# Editing a minibinder against a Pseudomonas DUF5625 domain-containing protein

The target was a DUF5625 domain-containing protein from Pseudomonas.

Target sequence: MKGFPFTLCVLCITPCGGAVKAADAAPLSLKTSGAVAGLSVRIAQGDSYSVRIDYYYPPADLAARKTLWEGAGGVQDNGAPFNVNLRIYDVDDAVVIQDRRISHPTLSSWGDGVLHAELSEVHLPRGRYQITVERRGSAGAIADYRAGVSLVKSW

Starting binder: DIDIFEFAYDLMQLAFGVDFDRKDFEAELTPSGRLKVIAGGKRFRFTPEEYADLKREYARLKAAQ

The two are predicted to dock like this:
């Protein structure tokens, strides 16, 4: 069996360097400590990008939204109960350009049926990149929710 | 023409049940269509697509009252 589940490769949806929408997120399990999400992207236009965890809930389910809001660091200073390691590898130059530990990520935005926690804002020149997020620790009350990792054009 | 402060303020109360002091709440829609919110010292930033989702969410929450 492969060391990573089916999440190591993701569709490259926008070769022109546009934002990757939340629907294109690489799955990240909240049930298993050590879960890994992998995102392969091509940047056609150099810009600033945001790497985010995306937490999903049914849009009409306000109780689920509140559970995610409270457990993923909406207003609490402590953030989610886990840590992540973010690695960004420049495929073309064969170099790691970012390798960061983010403790207790907190929410940074939300949309219809989704809450977002920005892990890092990074400038990515034109090129090909592999982004890896490894989650460690308990997810507590949010463990049964679907989550993913995405890359979107920043501000 | 929408009042961005009142929209964001009311949305936060409806969506999460939180009641911020108005002096600790800021909201701004940038020329590029991005929404920025500061609520109780915590920063939130929304893309134009997310802002459109927030407007839809707001309408849904108001209809459910």
């Amino acid at each position: 069996m492969k060391g990573f589940p089916f999440t190591l490769c993701v569709l490259c949806i926008t070769p022109c360097g546009g934002a990757v929408k939340a629907a294109d997120a690489a799955p990240l399990s909240l049930k298993t400590s050590g879960a890994v999400a992998g995102l392969s992207v091509r940047i056609a236009q150099g810009d600033s990008y945001s790497v985010r965890i995306d937490y999903y809930y049914p849009p009409a389910d306000l109780a689920a939204r509140k559970t995610l809001w409270e457990g993923a660091g909406g207003v609490q200073d402590n953030g989610a109960p886990f840590n992540v390691n973010l690695r960004i590898y420049d495929v073309d130059d064969a170099v790691v350009i970012q390798d960061r530990r983010i403790s207790h990520p907190t929410l940074s935005s939300w949309g219809d049926g989704v809450l977002h926690a920005e892990l890092s804002e990074v400038h990515l020149p034109r090129g090909r990149y592999q982004i890896t997020v490894e989650r460690r620790g308990s997810a507590g009350a949010i463990a049964d929710y679907r989550a993913g990792v995405s890359l979107v054009k920043s501000w | 023409d929408i009042d961005i402060f009142e929209f964001a303020y009311d949305l936060m109360q409806l969506a999460f049940g939180v009641d911020f002091d108005r002096k600790d709440f800021e909201a701004e829609l940038t020329p590029s269509g991005r929404l920025k919110v500061i609520a109780g010292g915590k920063r939130f930033r929304f893309t134009p697509e997310e802002y459109a989702d927030l407007k839809r969410e707001y309408a849904r929450l108001k209809a459910a009252q």

The structures and binding effects below may be plausible, but all were computed and none measured.

## Strand 3 and the neighboring helices

Phe44Asn on the target: probably a large impairment, by prediction, relative to the starting baseline. The binder's Phe44, on strand 3, had nestled among target Trp69, Leu107, Ser108 and Trp110. With Asn there, the binder could not be placed reliably. A small polar amide likely could not replace a ring in such a greasy site.

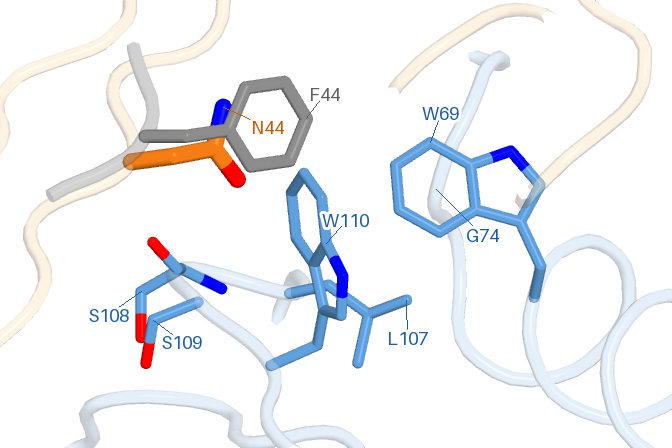
Phe44Asn near target Trp69, Leu107 and Trp110, with the old side chain gray, the new one orange and target residues blue. In every panel, a dashed line is a polar contact in that particular model; the description keeps to bonds found in a majority of the models.

The predicted binding call for Glu50Asp + Glu57Pro was a large loss. On binder helix 2, Glu50 had formed a salt bridge with target Arg52 and hydrogen bonds to Ser109 and His116, while Glu57 had paired with target Arg65 and hydrogen-bonded to Trp110. No dependable complex emerged. Asp has less reach, and Pro removes a charge and strains a helix, so either could have been responsible.

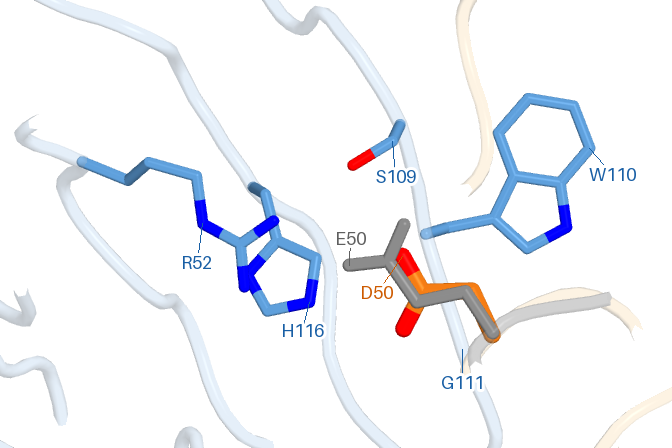
Glu50Asp, laid onto the earlier pose, beside target Arg52, Ser109 and His116.

For Phe16Pro + Lys42Gln, predicted affinity came out about flat, and the baseline stayed. Binder Phe16, on helix 1, had touched target Arg65, Trp69 and Trp110; Pro made only a backbone hydrogen bond to Arg65. On strand 3, Gln42 kept Lys42's contact with target Gly74 but dropped Val75 and the hydrogen bond to Thr106. New contacts, binder Val18 with target Trp69 and binder Arg60 with target Pro59, may have compensated.

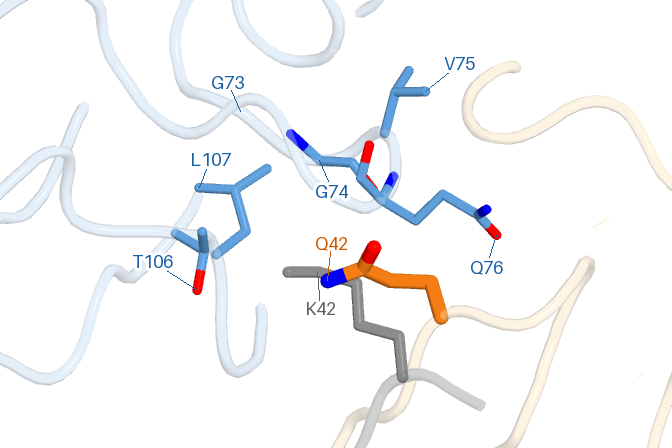
Lys42Gln beside target Gly74, Val75 and Thr106.

What Leu54Ile did to modelled binding was improve it, and this mutant became the baseline. Both side chains rested against target Trp110 from binder helix 2. The differences lay elsewhere: binder Leu11 now reached Trp110 too, and Phe16 gained a backbone hydrogen bond to target Lys66. Ile branches closer to the backbone, which may have settled the helices more snugly around the tryptophan.

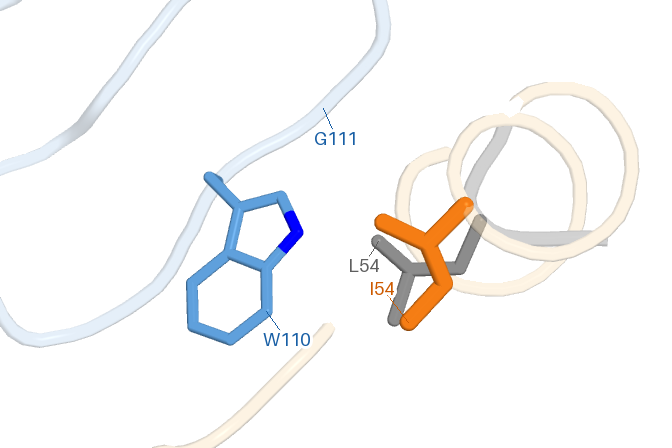
Leu54Ile beside target Trp110 and Gly111.

Glu50Gln + Glu57Arg was predicted to be highly detrimental to binding, and the mutant had no trustworthy placement. The binder's glutamates had paired with target Arg52 and Arg65. Gln keeps the length but loses the charge, and Arg would set one positive group against another. Lost charge complementarity is a reasonable inference, though neither edit was isolated.

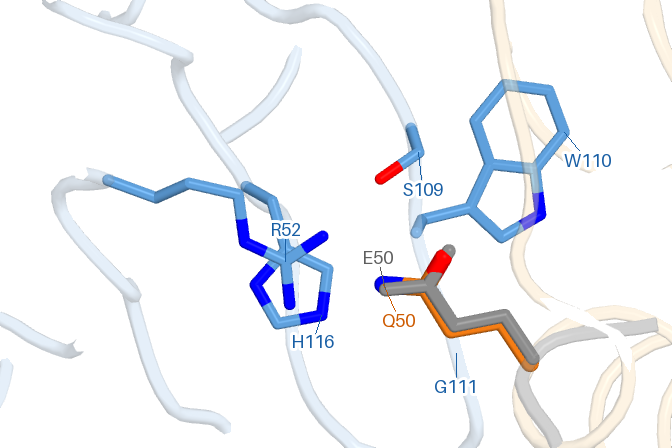
Glu50Gln, laid onto the earlier pose, near target Arg52, Ser109 and His116.

## The sheet and the aromatic patch

Arg34His on the target: a probable wash in predicted binding, so it was not kept. On binder strand 2, Arg34 had lain against target Trp155 and hydrogen-bonded to the backbone of Ser154. His kept only the tryptophan contact, while binder Ala15 gained a backbone hydrogen bond to target Arg65. The Ser154 bond therefore looked dispensable.

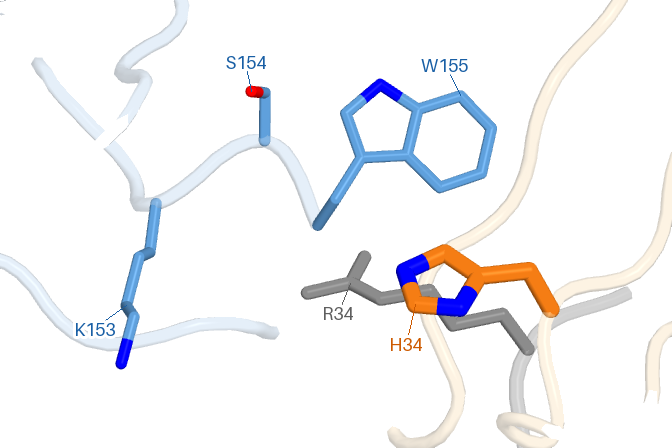
Arg34His beside target Ser154 and Trp155.

The computed call for Leu11Glu + Phe46Trp was a loss of binding. On binder helix 1, Glu11 swapped Leu's nonpolar contact with target Trp110 for a hydrogen bond and paired with Arg65. On strand 3, Trp46 kept Phe's contacts with target Ser109 and Trp110 and bonded to the Trp110 backbone.

However, binder Glu57 traded its Trp110 hydrogen bond for one to target Tyr57 and ended up near the like-charged target Asp112. The new bonds may not have paid for that rearrangement.

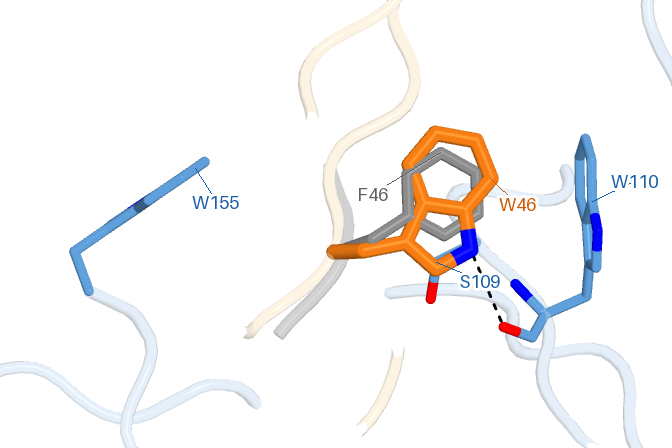
Phe46Trp near target Ser109, Trp110 and Trp155.

Ile38Ser + Phe44Leu sent predicted affinity down. Binder position 38, on strand 2, had no lasting target contact either way, although Ser could have weakened the binder's own packing. Leu44 kept target Ser108 and Trp110 and picked up Val75, but lost Trp69 and Leu107, suggesting that it underfilled the site. Binder Lys42 also shifted from target Gly74 and Thr106 to the Gln76 backbone.

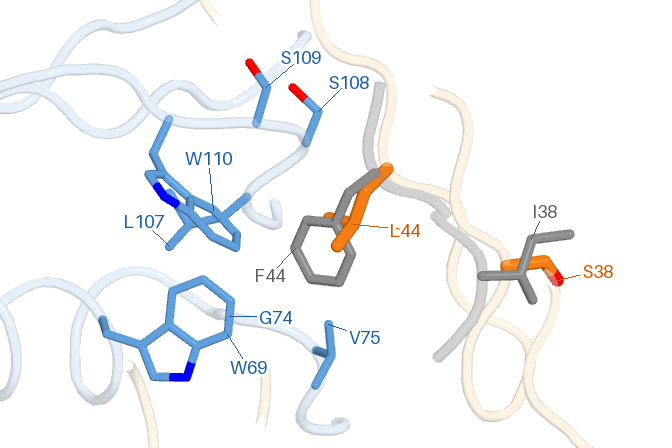
Phe44Leu and Ile38Ser, with target Trp69, Val75, Leu107 and Trp110.

What Ile54Leu + Leu61Arg did to predicted binding was reduce it. Leu54 still touched target Trp110, but the binder's Leu11 contact and Phe16 backbone bond, both gained with Ile, disappeared. Farther along helix 2, Arg61 kept Leu's contact with target Leu62 but brought a positive charge close to Arg65. The reversion, the repulsion or both could have caused the drop.

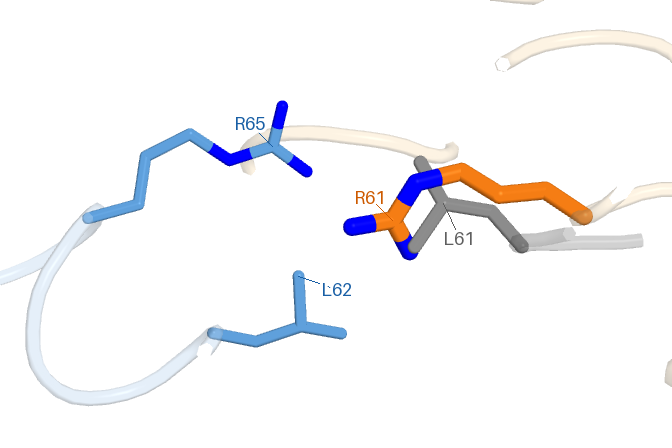
Leu61Arg beside target Leu62 and Arg65.

For binding, Phe44Tyr was computed to be detrimental. The ring still met target Trp69, Ser108 and Trp110, and Tyr added a hydrogen bond to the Gly74 backbone. But the contact with target Leu107 went, as did binder Phe16's bond to target Lys66. Accommodating the hydroxyl probably nudged the ring out of its preferred seat.

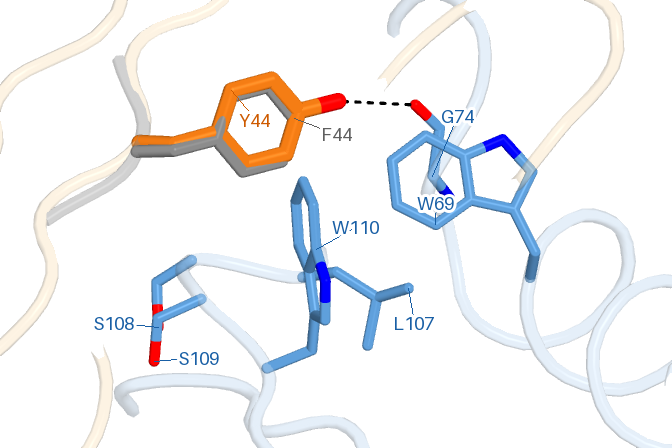
Phe44Tyr among target Trp69, Gly74, Leu107 and Trp110.

## Around the target's Gly74–Asp77 loop

Phe16His + Leu61Trp on the target: a probable impairment in modelled binding. Binder His16 left Phe's partners Arg65, Lys66 and Trp110, lying instead along target Trp69, Gly74 and Val75 with hydrogen bonds to Trp69 and the Val75 backbone. Binder Trp61 kept target Leu62 and added Arg65.

Meanwhile, binder Met12 lost target Trp69, and Lys42 lost Gly74 and Thr106. Since Pro16 had been tolerated in another pair, losing the phenyl ring was not an obvious explanation; the wider shift may have mattered more.

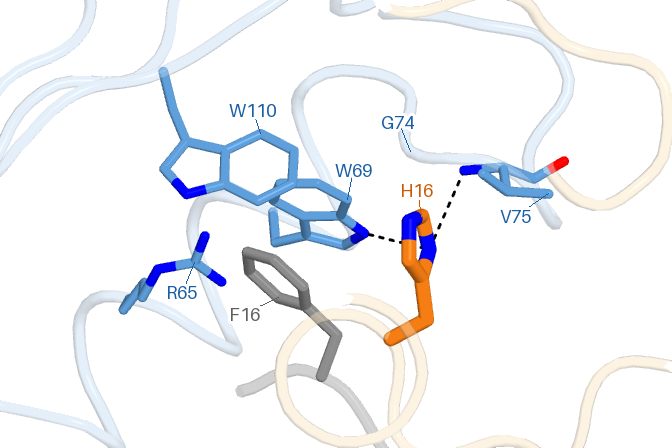
Phe16His near target Arg65, Trp69, Val75 and Trp110.

The predicted binding call for Val18Gln was essentially no change, and the baseline stood. Val18, in a binder loop, had leaned on target Val75, whereas Gln only grazed Trp69, Val75 and Gln76. This small nonpolar contact apparently contributed little.

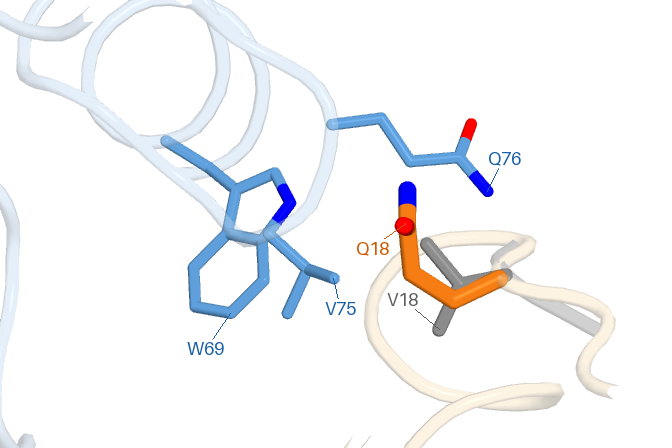
Val18Gln beside target Trp69, Val75 and Gln76.

With Phe44Leu + Ile54Leu, predicted affinity went down. Binder Leu44 again held target Ser108 and Trp110 but missed Trp69 and Leu107. Leu54 stayed on Trp110, yet binder Leu11 again came away from it, and Lys42 lost its hydrogen bonds to target Thr106 and the Leu107 backbone. Both edits plausibly loosened the nonpolar center.

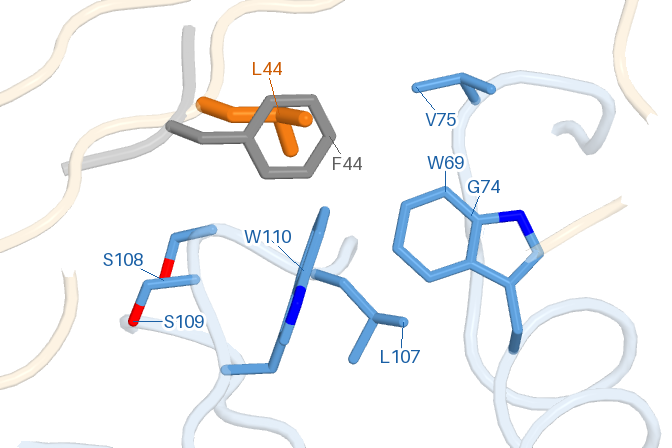
Phe44Leu near target Trp69, Leu107, Ser108 and Trp110.

What Phe20Thr + Gly41Pro did to computed binding was improve it, and both edits entered the baseline. Both sat in binder loops. Thr20 gave up Phe's contact with target Val75, and Pro41 only brushed Asp77, where Gly had made no steady contact. Binder Lys42 even lost target Gly74, Thr106 and Leu107. The contacts did not explain the gain, though Pro might have stiffened the turn before strand 3.

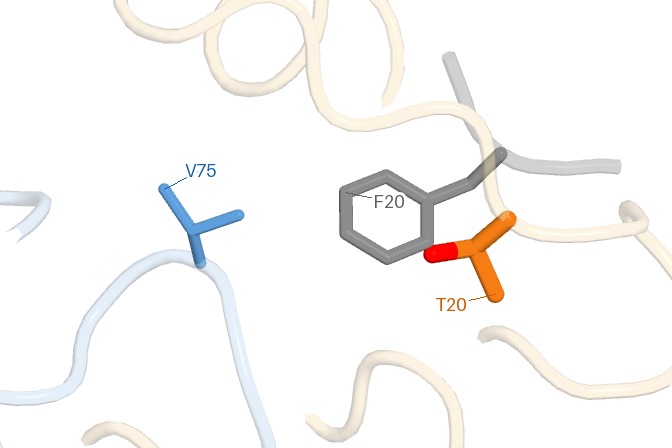
Phe20Thr near target Val75.

## The surroundings of target Arg65 and Trp110

Phe46Leu + Glu57Thr was predicted to be severely detrimental to binding, with no convincing docked structure. Binder Phe46 had covered target Ser109 and Trp110, and Glu57 had linked to Arg65 and Trp110. Leu offers less flat surface and Thr cannot form a salt bridge, so the pair may have weakened the hold on this region from two sides.

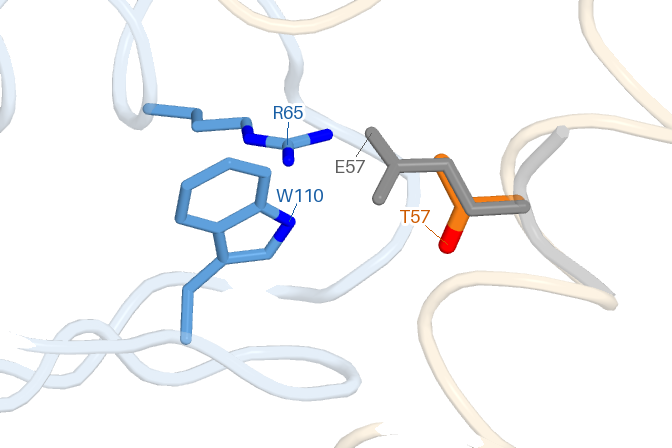
Glu57Thr, laid onto the earlier pose, beside target Arg65 and Trp110.

Lys42Arg + Glu57Asp on the target: a probable improvement in predicted binding, and the new baseline. Binder Lys42 had been left touching only target Val75. Arg reached Trp69 and Asp77 and hydrogen-bonded to the backbones of Gly74 and Val75, a good use of a guanidinium group's several donors.

Binder Asp57, though shorter than Glu, kept the Arg65 salt bridge and Trp110 hydrogen bond. Binder Val18 also met target Trp69, and Arg60 paired with target Asp112. Arg42 changed more visibly, but the credit belonged to the pair.

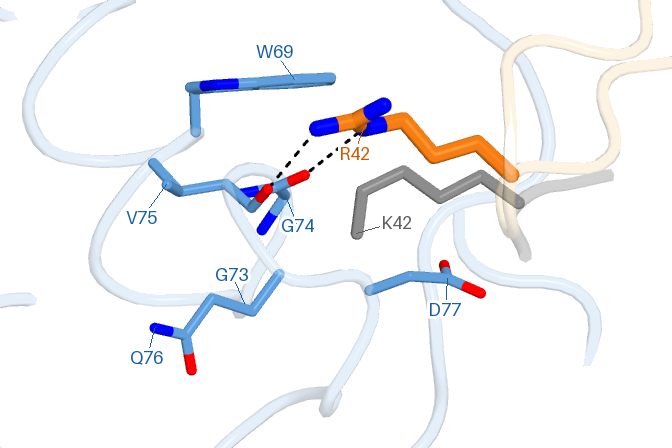
Lys42Arg beside target Trp69, Gly74, Val75 and Asp77.

The modelled call for Asp53Glu + Asp57Arg was a large loss of binding, and the complex could not be resolved with confidence. On binder helix 2, Asp53 had sat against target Gly111 and Asp112, bonding to the latter's backbone, a close fit that Glu might overshoot. Arg57 once more replaced the acidic partner of target Arg65 with a like charge, which seemed the likelier problem.

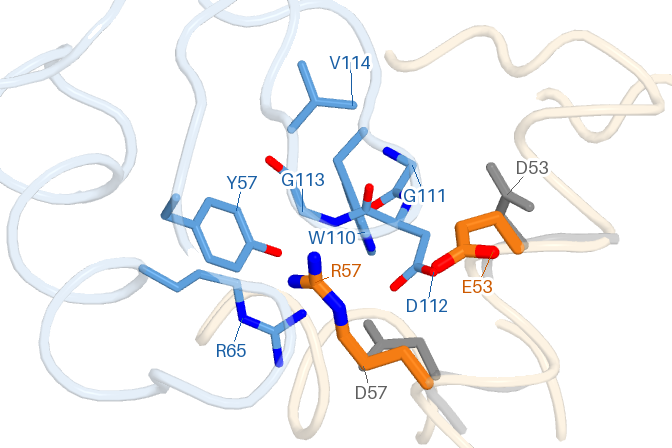
Asp57Arg and Asp53Glu, laid onto the earlier pose, near target Arg65, Trp110, Gly111 and Asp112.

For Phe44Val + Asp57Gln, predicted affinity fell sharply, and no reliable binding mode remained. Val was probably too small to span target Trp69, Leu107, Ser108 and Trp110 as binder Phe44 had. Gln57 could still form hydrogen bonds in principle, but could not replace Asp's salt bridge to target Arg65.

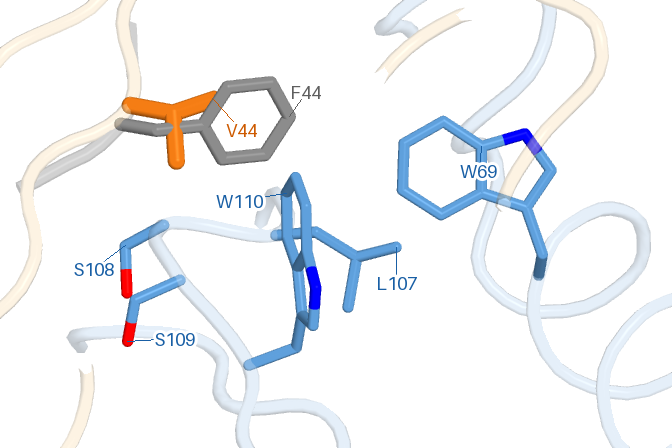
Phe44Val among target Trp69, Leu107, Ser108 and Trp110.

What Leu11Tyr + Lys36Leu did to predicted binding was improve it, so both edits were kept. Binder Tyr11 retained Leu's contact with target Trp110 and added a hydrogen bond, whereas Glu11 had traded one for the other. On strand 2, Leu36 replaced Lys against target Trp155, offering that ring an uncharged, greasy neighbor. Either could have helped.

Binder Glu50 also gained contact with Trp110 and Arg42 with target Thr106, while Val18 and Arg42 let go of target Trp69, and Pro41 of Asp77.

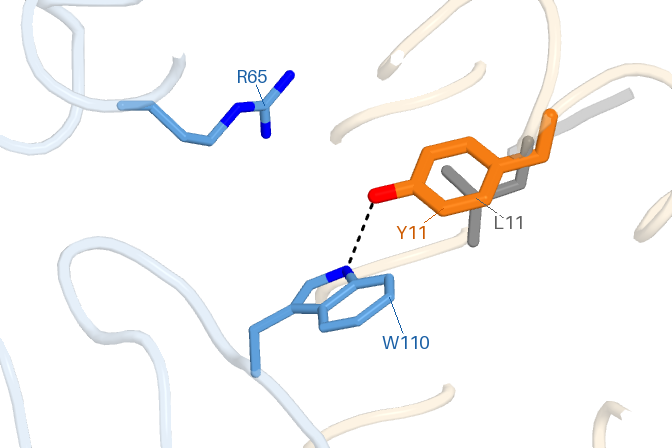
Leu11Tyr beside target Arg65 and Trp110.

## What this target wants from a binder

That last mutant was the best overall, with a confidently modelled interface and predicted binding far better than the start. It carried Leu11Tyr + Phe20Thr + Lys36Leu + Gly41Pro + Lys42Arg + Leu54Ile + Glu57Asp.

Final binder: DIDIFEFAYDYMQLAFGVDTDRKDFEAELTPSGRLLVIAGPRRFRFTPEEYADIKRDYARLKAAQ

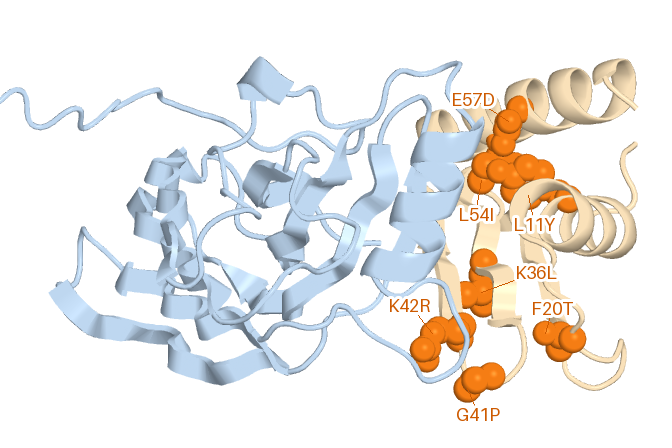
The whole final complex, with the target pale blue, the binder pale orange and side chains that differ from the start as orange spheres.

The predictions favored a largely nonpolar collar around target Trp110 and neighboring Trp69, built from binder Tyr11, Met12, Phe16, Phe44, Phe46 and Ile54. Single edits supported Phe over Asn or Tyr at 44, and Ile over Leu at 54. Tyr11 and Phe46 were supported only by paired edits.

Around that collar, they favored acids at binder positions 50 and 57, facing target Arg52 and Arg65. Every mutant that removed the acid at 57 fared far worse, although each carried a second edit. Binder Arg45, never edited, made a backbone hydrogen bond with target Ser108 and salt bridges to Glu118 and Glu121. Arg42 against the target's Val75 loop, Leu36 against Trp155, and Thr20 with Pro41 each arrived in favorable pairs, while binder positions 18 and 34 tolerated the substitutions tried.

The predictions argued against shrinking Phe44 or making it polar, putting a positive charge at binder position 57 or possibly 61, and accepting a new hydrogen bond at the expense of packing in the aromatic center.